Scientist: A lysine on one strand of this target, a CENP-V/GFA domain-containing protein from Pseudomonadota, meets both aromatic and acidic side chains of a 63-residue minibinder.

The target sequence is: MHSGKTRRIATCSCRGVGLVLAGEPRRVYACSCMECQRCTGAAFSYRAIYPDSALVGRKGETRSWRRTGSSGQWLEQTFCAKCGSVVFMRAEGLKDALSVSVGCLEDPELPPPAMLHWPGRKHKWLCLEGLPEAAAS

The starting binder is: LDFDTEDEGEEWLVKAYFQAGEPLSAARLRELIAAIENMQRKGFHSRFLRIAHEMRSADLAAQ

In silico complex, binder last:
């Protein structure tokens, strides 16, 4: 067996935006805090952190929205200008990296997250089998 | 375009599509689609190529 280079495309619902990400993510995480639920419109966020150097290609029209997080540092989501899919986030506290929406990668073989952060805010019916929950914070 | 390996074809595609200036002409998009389809005929079936093919088809349809 041999391995080639790993390349993934993060793309939006209408396929108009694409980011090419080389290699594996530095970290994959999930978070069920209320802000992550609100900004994704889902029961938890599911994101993969890549260094900026891994972003080797990009096309399509995006827009961004910046806000102040609970730490006082800015957070910014970037989404397709046509269909609204949030493809990635940047943050003041996430230096030289971007946090890519895993749903936009369409890769079920992506390394899994190590744990679910902020589990005390998740929906009670939700069970993520095999995913440890972080201690209360 | 004829590539010896899938990695070589994907690298070319990154440069030709994802690093190219926008907008791309319909003729250029058809050329890129044909190149992807040729890679697939040679047995290159990565998720990368499939998604790139879908993106190019959507770009062309939008024109």
């Amino acid at each position: 067996m041999h391995s080639g280079k790993t390349r993934r495309i993060a793309t939006c619902s209408c396929r108009g935006v694409g980011l090419v990400l080389a290699g594996e993510p530095r970290r994959v995480y999930a978070c069920s805090c209320m802000e992550c639920q609100r900004c994704t419109g889902a029961a938890f966020s599911y994101r993969a952190i890549y260094p900026d150097s891994a972003l080797v290609g990009r096309k399509g029209e995006t827009r961004s929205w910046r806000r102040t997080g609970s730490s006082g540092q800015w957070l910014e989501q970037t989404f397709c200008a046509k269909c609204g899919s949030v493809v990635f986030m940047r943050a003041e506290g996430l230096k030289d990296a971007l946090s890519v929406s895993v749903g936009c990668l369409e890769d079920p073989e992506l390394p899994p997250p190590a744990m679910l952060h902020w589990p005390g805010r998740k929906h009670k019916w939700l069970c993520l089998e095999g995913l440890p929950e972080a201690a209360a914070s | 375009l004829d590539f010896d390996t899938e990695d070589e074809g994907e690298e070319w595609l990154v440069k030709a599509y994802f690093q190219a200036g926008e907008p791309l002409s319909a003729a250029r998009l058809r050329e890129l689609i044909a190149a992807i389809e040729n890679m697939q005929r040679k047995g290159f079936h990565s998720r990368f190529l499939r998604i790139a093919h879908e993106m190019r088809s959507a770009d062309l349809a939008a024109q």

How do they fit together?

Colleague: That lysine is the target's Lys59, beside a hydrophobic strand surface formed by its Ile9, Val20 and Val56. The binder covers this area with helices 1 and 3. All structures and outcomes here are predicted, not measured. Each design is compared with the parent, the best one so far.

Scientist: What does glutamate in place of the binder's Met55, in helix 3, do?

Colleague: It comes out behind in the prediction. Methionine lies against the target's Arg15, Gly18 and Lys59, whereas glutamate meets the target's Glu106, which probably repels it. The pose shifts, and the binder's Phe18 loses its backbone hydrogen bond to target Arg58.

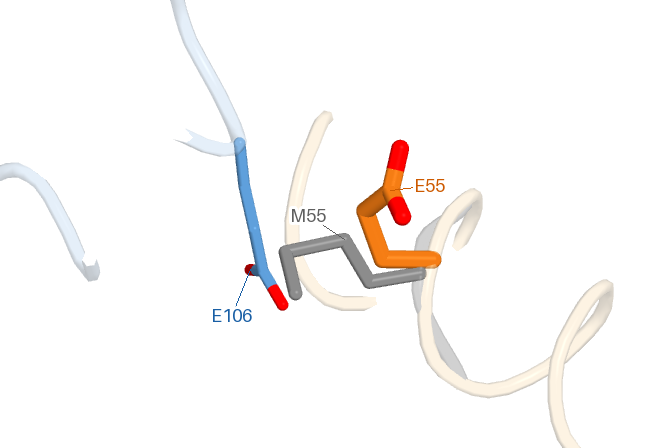
Glutamate in place of Met55 near target Glu106, with the old side chain overlaid in gray on the new pose, the new one orange and the target blue. These views use one predicted model apiece and draw its polar contacts as dashes; only those that persist from model to model count as bonds in the text.

Scientist: And tyrosine in place of Ala52, in the same helix?

Colleague: The modelled interaction gets much weaker. Alanine only grazes the target's Ile9, and with tyrosine no reliable pose emerges. There may be no room for a large ring.

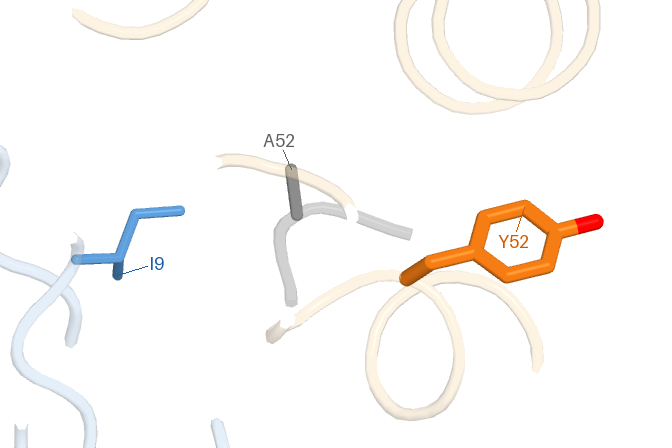
Tyrosine in place of Ala52, overlaid on the parent's pose beside target Ile9.

Scientist: What about alanine in place of Val14, in helix 1?

Colleague: That design falls far behind in the prediction. Valine rests against the target's Val56, and with alanine the binder has no convincing placement. A lone methyl group probably leaves this hydrophobic space underfilled.

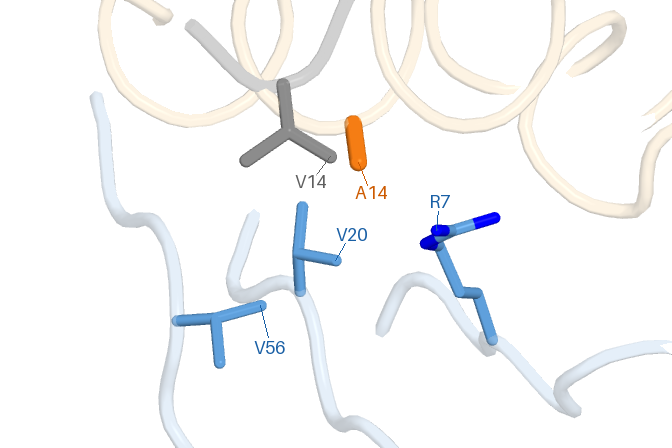
Alanine in place of Val14, overlaid on the parent's pose with target Arg7, Val20 and Val56.

Scientist: Valine in place of Ile51, in helix 3?

Colleague: The prediction is about level, so the parent stays. Both side chains reach the target's Ile9, suggesting that a slightly smaller branched hydrocarbon does the same job.

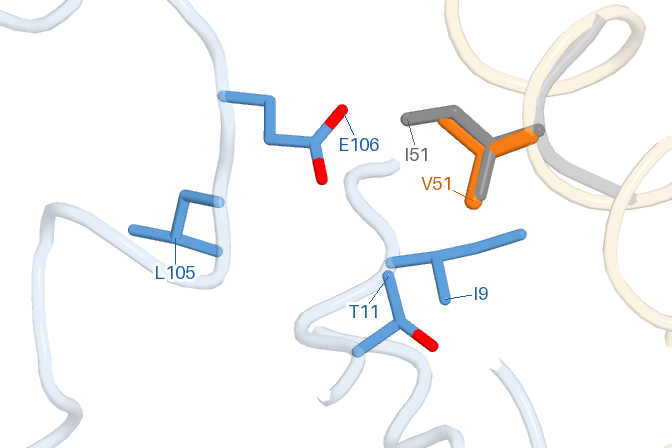
Valine in place of Ile51, with target Ile9, Thr11, Leu105 and Glu106.

Scientist: How does threonine in place of Val14 fare?

Colleague: The modelled interaction becomes far weaker, with no dependable pose. Threonine has nearly valine's shape but trades a methyl for a hydroxyl. Together with the alanine result, this suggests that the spot beside target Val56 needs both bulk and nonpolar character.

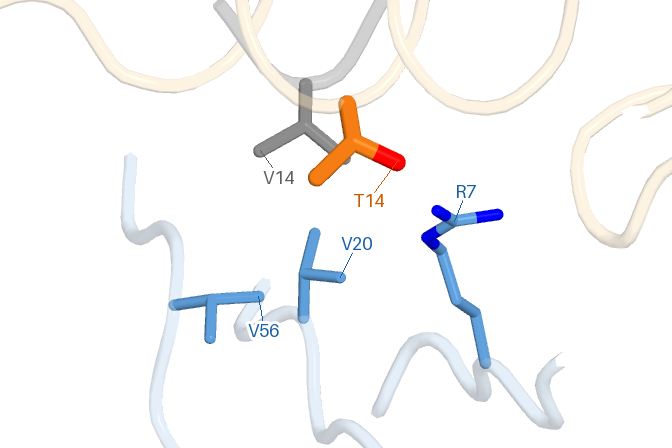
Threonine in place of Val14, overlaid on the parent's pose with target Arg7, Val20 and Val56.

Scientist: And glutamate in place of Gly21, in the loop after helix 1?

Colleague: The prediction hardly moves, and the swap is not kept. Neither residue makes lasting contact with the target, so the added charge seems to have no partner.

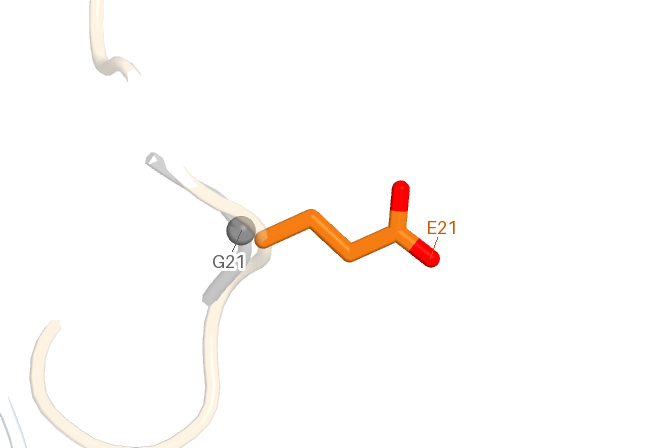
Glutamate in place of Gly21, with no target residue close enough to draw.

Scientist: What about phenylalanine in place of Trp12, in helix 1?

Colleague: It comes out far ahead in the prediction and becomes the parent. Neither ring steadily touches the target, so the contacts do not explain the gain. Perhaps the smaller ring fits better within the binder itself.

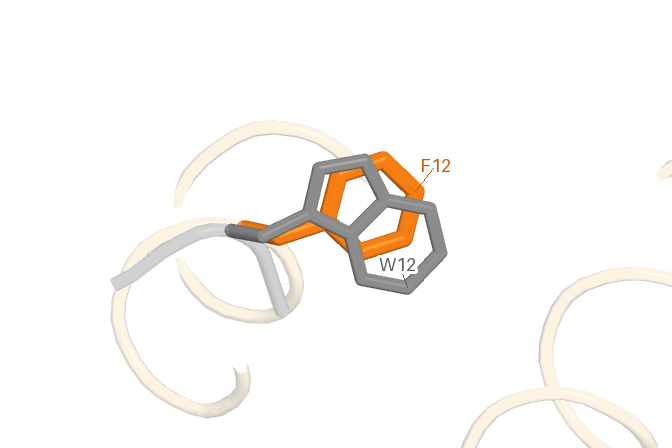
Phenylalanine in place of Trp12, with no target residue close enough to draw.

Scientist: With Phe12 carried forward, what does phenylalanine in place of Tyr17 do?

Colleague: The modelled interaction gets weaker. Either ring extends from helix 1 to lie along the target's Lys59, but the hydroxyl is gone, and the binder's Arg56 now sits near that lysine's like charge. Both changes could contribute, despite a new contact between binder Ile51 and target Glu106.

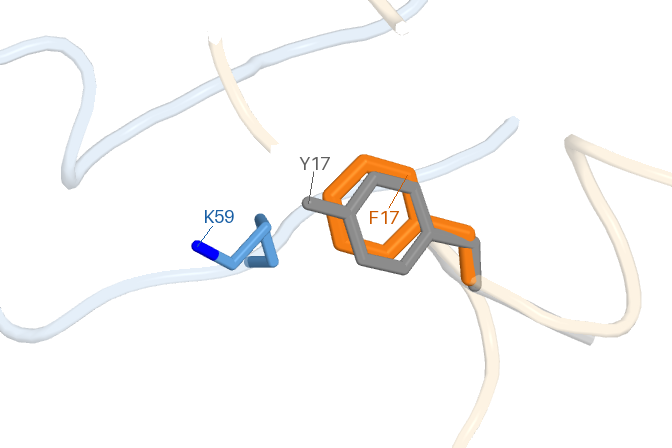
Phenylalanine in place of Tyr17, beside target Lys59.

Scientist: Valine in place of Ala58, in helix 3?

Colleague: This one trails the parent in the prediction. Both residues touch the target's Arg15. The binder's Met55 gains contact with target Val17, but it and binder Phe18 both lose target Lys59. The extra bulk may nudge them off the lysine.

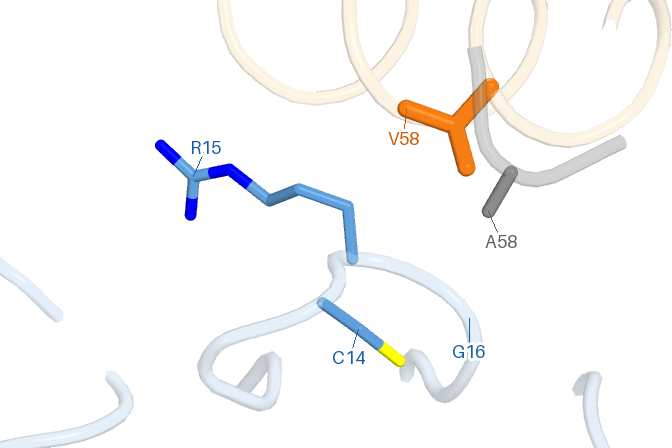
Valine in place of Ala58, with target Cys14, Arg15 and Gly16.

Scientist: And arginine in place of Val14?

Colleague: It lands far behind in the prediction, without a trustworthy pose. A long, charged side chain presumably cannot fit where valine meets target Val56. As with alanine and threonine, the result points to a snug hydrophobic site.

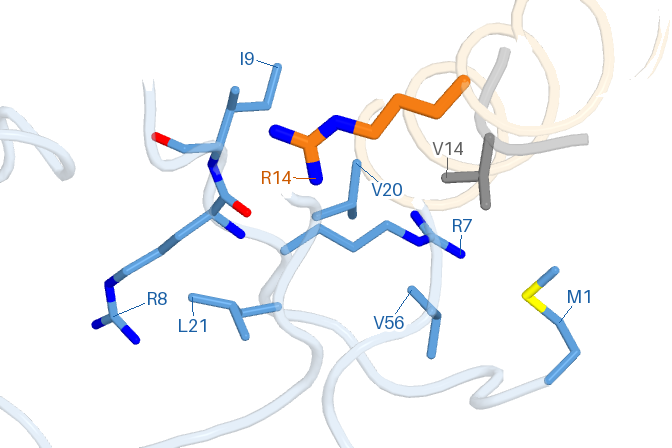
Arginine in place of Val14, overlaid on the parent's pose among target residues including Arg7, Ile9, Val20 and Val56.

Scientist: What happens with leucine in place of Phe18, in helix 1?

Colleague: The modelled interaction weakens sharply. Phenylalanine spans the target's Ile9, Gly18, Val20, Gly57 and Lys59, while its backbone hydrogen-bonds to that of target Arg58. With leucine the placement is uncertain. Glycines leave a strand's surface open, which probably suits a broad, flat ring better than a branched chain.

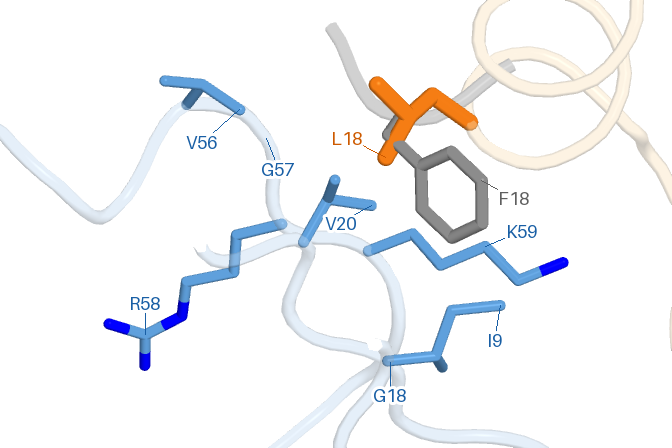
Leucine in place of Phe18, with target residues including Ile9, Gly18, Val20, Gly57 and Lys59.

Scientist: Aspartate in place of Glu54, in helix 3?

Colleague: It roughly ties in the prediction, so glutamate stays. The shorter acid keeps the salt bridge to target Arg15 and no longer sits near the like charge of target Glu106, but that relief brings no evident benefit.

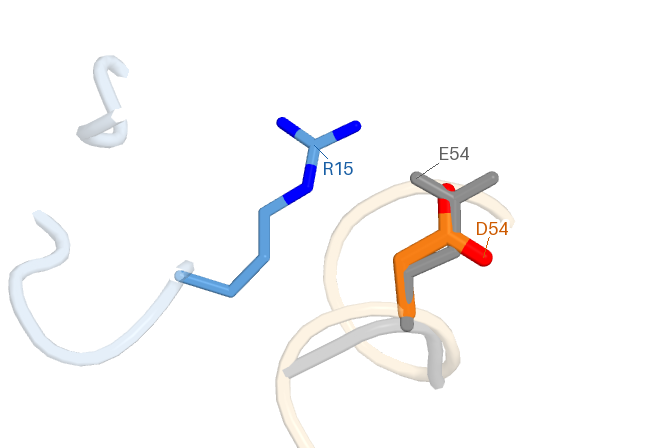
Aspartate in place of Glu54, beside target Arg15.

Scientist: How about glutamate in place of Tyr17?

Colleague: The prediction puts it far behind. An acid might seem a natural partner for target Lys59, yet no credible pose results. Since phenylalanine costs less here, the ring's contact with the lysine probably matters more than an opposite charge.

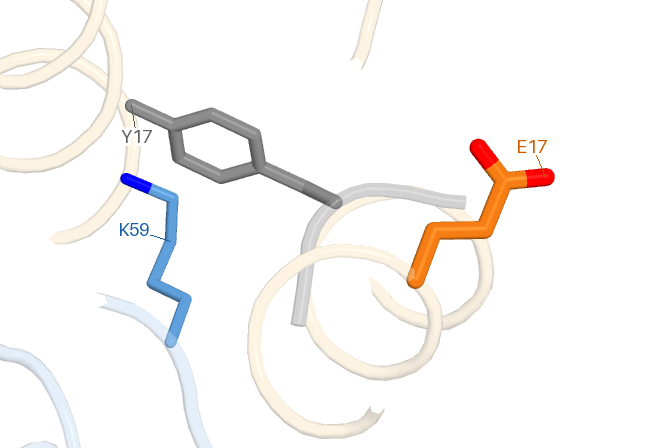
Glutamate in place of Tyr17, overlaid on the parent's pose beside target Lys59.

Scientist: And glycine in place of Gln19, in helix 1?

Colleague: The modelled interaction gets much weaker. Glutamine hydrogen-bonds to the backbone of target Val56, while glycine makes no stable contact. Glycine's flexibility may also loosen the helix.

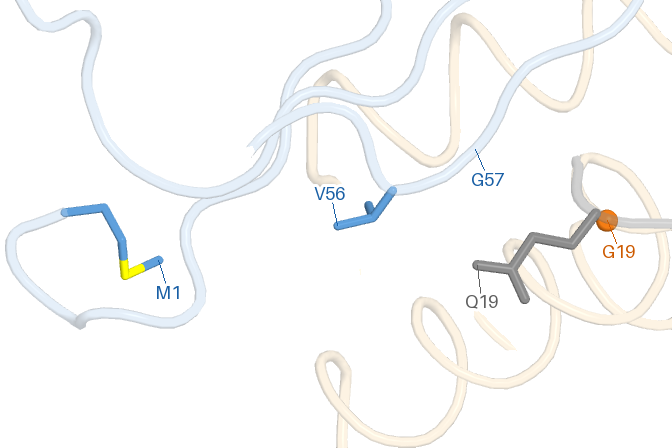
Glycine in place of Gln19, with target Met1, Val56 and Gly57.

Scientist: Leucine in place of Arg56, in helix 3?

Colleague: The modelled interaction gets stronger, and this design becomes the parent. Neither residue holds a contact with the target, but the binder's Val14 now also reaches target Val20, and its Tyr17 hydrogen-bonds to target Lys59. The effect looks indirect: removing a positive charge, or adding a helix-friendly hydrophobic residue, may help the binder settle.

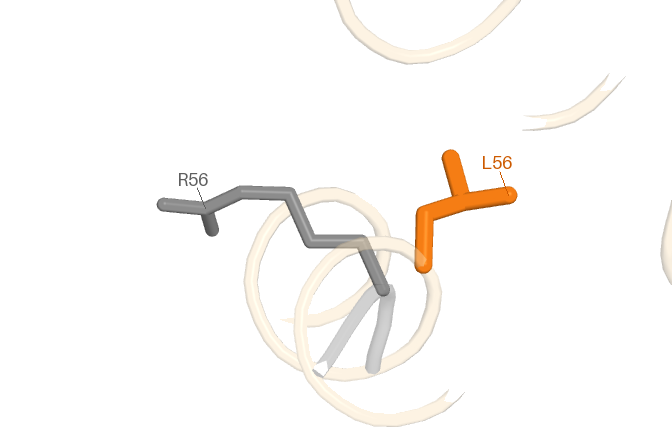
Leucine in place of Arg56, with no target residue close enough to draw.

Scientist: With Phe12 and Leu56 kept, what about tryptophan in place of Gln19?

Colleague: It comes out behind in the prediction. Tryptophan finds no lasting contact, the hydrogen bond to target Val56 disappears, and binder Val14 loses touch with that same valine. Glycine also forfeits this bond, which suggests that it helps anchor helix 1.

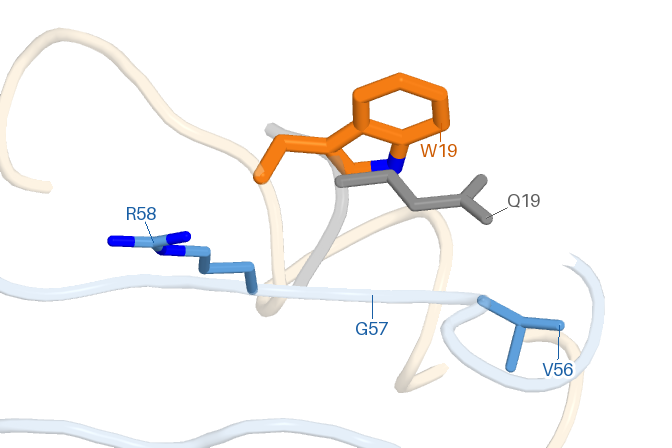
Tryptophan in place of Gln19, with target Val56, Gly57 and Arg58.

Scientist: Serine in place of Phe18?

Colleague: That makes the modelled interaction far weaker. The ring's broad contact is gone, and serine only brushes the target's Val56, Gly57 and Arg58. The binder's Tyr17 and Met55 pick up target Val20 and Ile9 respectively, but its Tyr17 and Gln19 lose their hydrogen bonds. The ring seems to keep its neighbours positioned too.

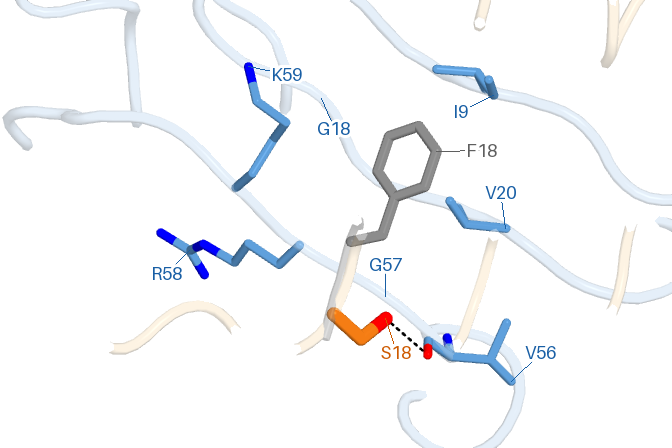
Serine in place of Phe18, with target residues including Ile9, Val20, Val56, Gly57 and Arg58.

Scientist: What does aspartate in place of Glu54 do on this parent?

Colleague: The prediction is again essentially unchanged, and the parent stays. Aspartate lies against target Arg15 and keeps the salt bridge, while binder Asp7 gains a contact with target Lys5. Either acid appears adequate.

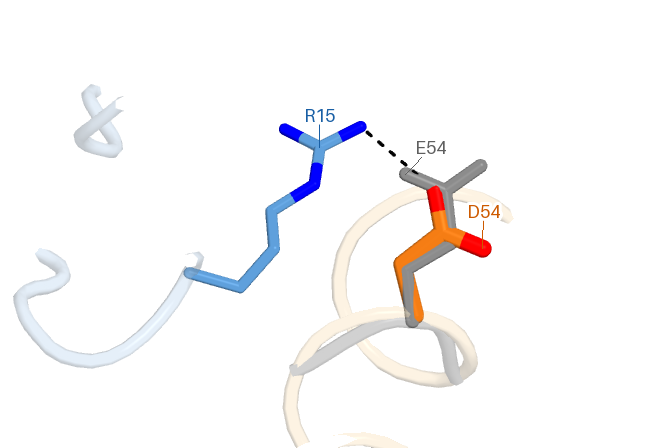
Aspartate in place of Glu54, with target Arg15.

Scientist: And proline in place of Met55?

Colleague: It drops far behind in the prediction, and no clear pose forms. Proline lacks methionine's reach toward target Arg15, Gly18 and Lys59. It also cannot donate a backbone hydrogen bond, so it probably distorts helix 3.

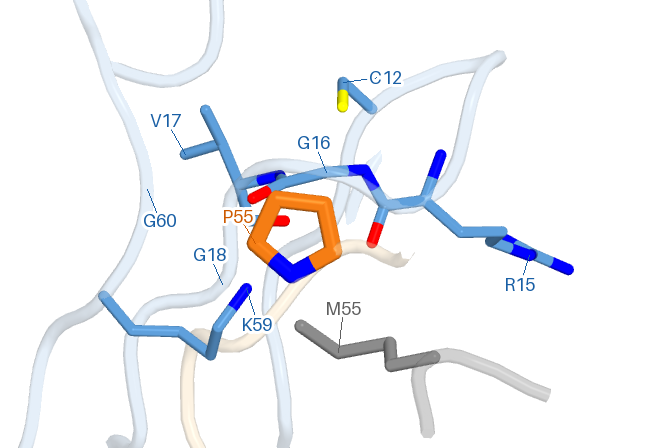
Proline in place of Met55, overlaid on the parent's pose with target residues including Arg15, Gly18 and Lys59.

Scientist: Which design is best overall?

Colleague: The one with phenylalanine in place of Trp12 and leucine in place of Arg56. It comes out far ahead of the start in the prediction, with a confidently modelled interface.

Its sequence is: LDFDTEDEGEEFLVKAYFQAGEPLSAARLRELIAAIENMQRKGFHSRFLRIAHEMLSADLAAQ

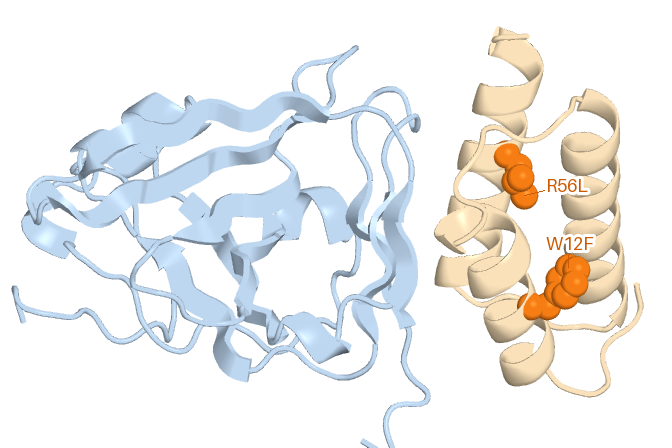
The final complex, with the target pale blue, the binder pale orange and the swapped side chains, Phe12 and Leu56, as orange spheres.

Scientist: So what does this target want from a binder?

Colleague: The predictions favor a hydrophobic centre on the binder: aromatic Phe18 across the target's strands, compact nonpolar Val14 against target Val20 and Val56, and flexible Met55 reaching target Lys59. Isoleucine or valine serves at binder position 51, where it shares target Ile9 with the binder's Phe48.

Around that centre, they favor the binder's Tyr17 offering a ring and a hydrogen bond to target Lys59, its Gln19 bonding to the target's backbone, and either acid at position 54 facing target Arg15. Salt bridges also join binder Asp7 and Glu10 to target Arg7, binder Arg47 to target Asp107, and binder Asp59 to target Lys59, though no swap tests these or Phe48. Positions without steady target contact count as well, as Phe12 and Leu56 show.

In the binder, the predictions argue against shrinking Val14 or making it polar, removing the rings at 17 and 18, giving up Gln19's hydrogen bond, adding bulk at Ala52 or Ala58, and putting an acid or proline at 55.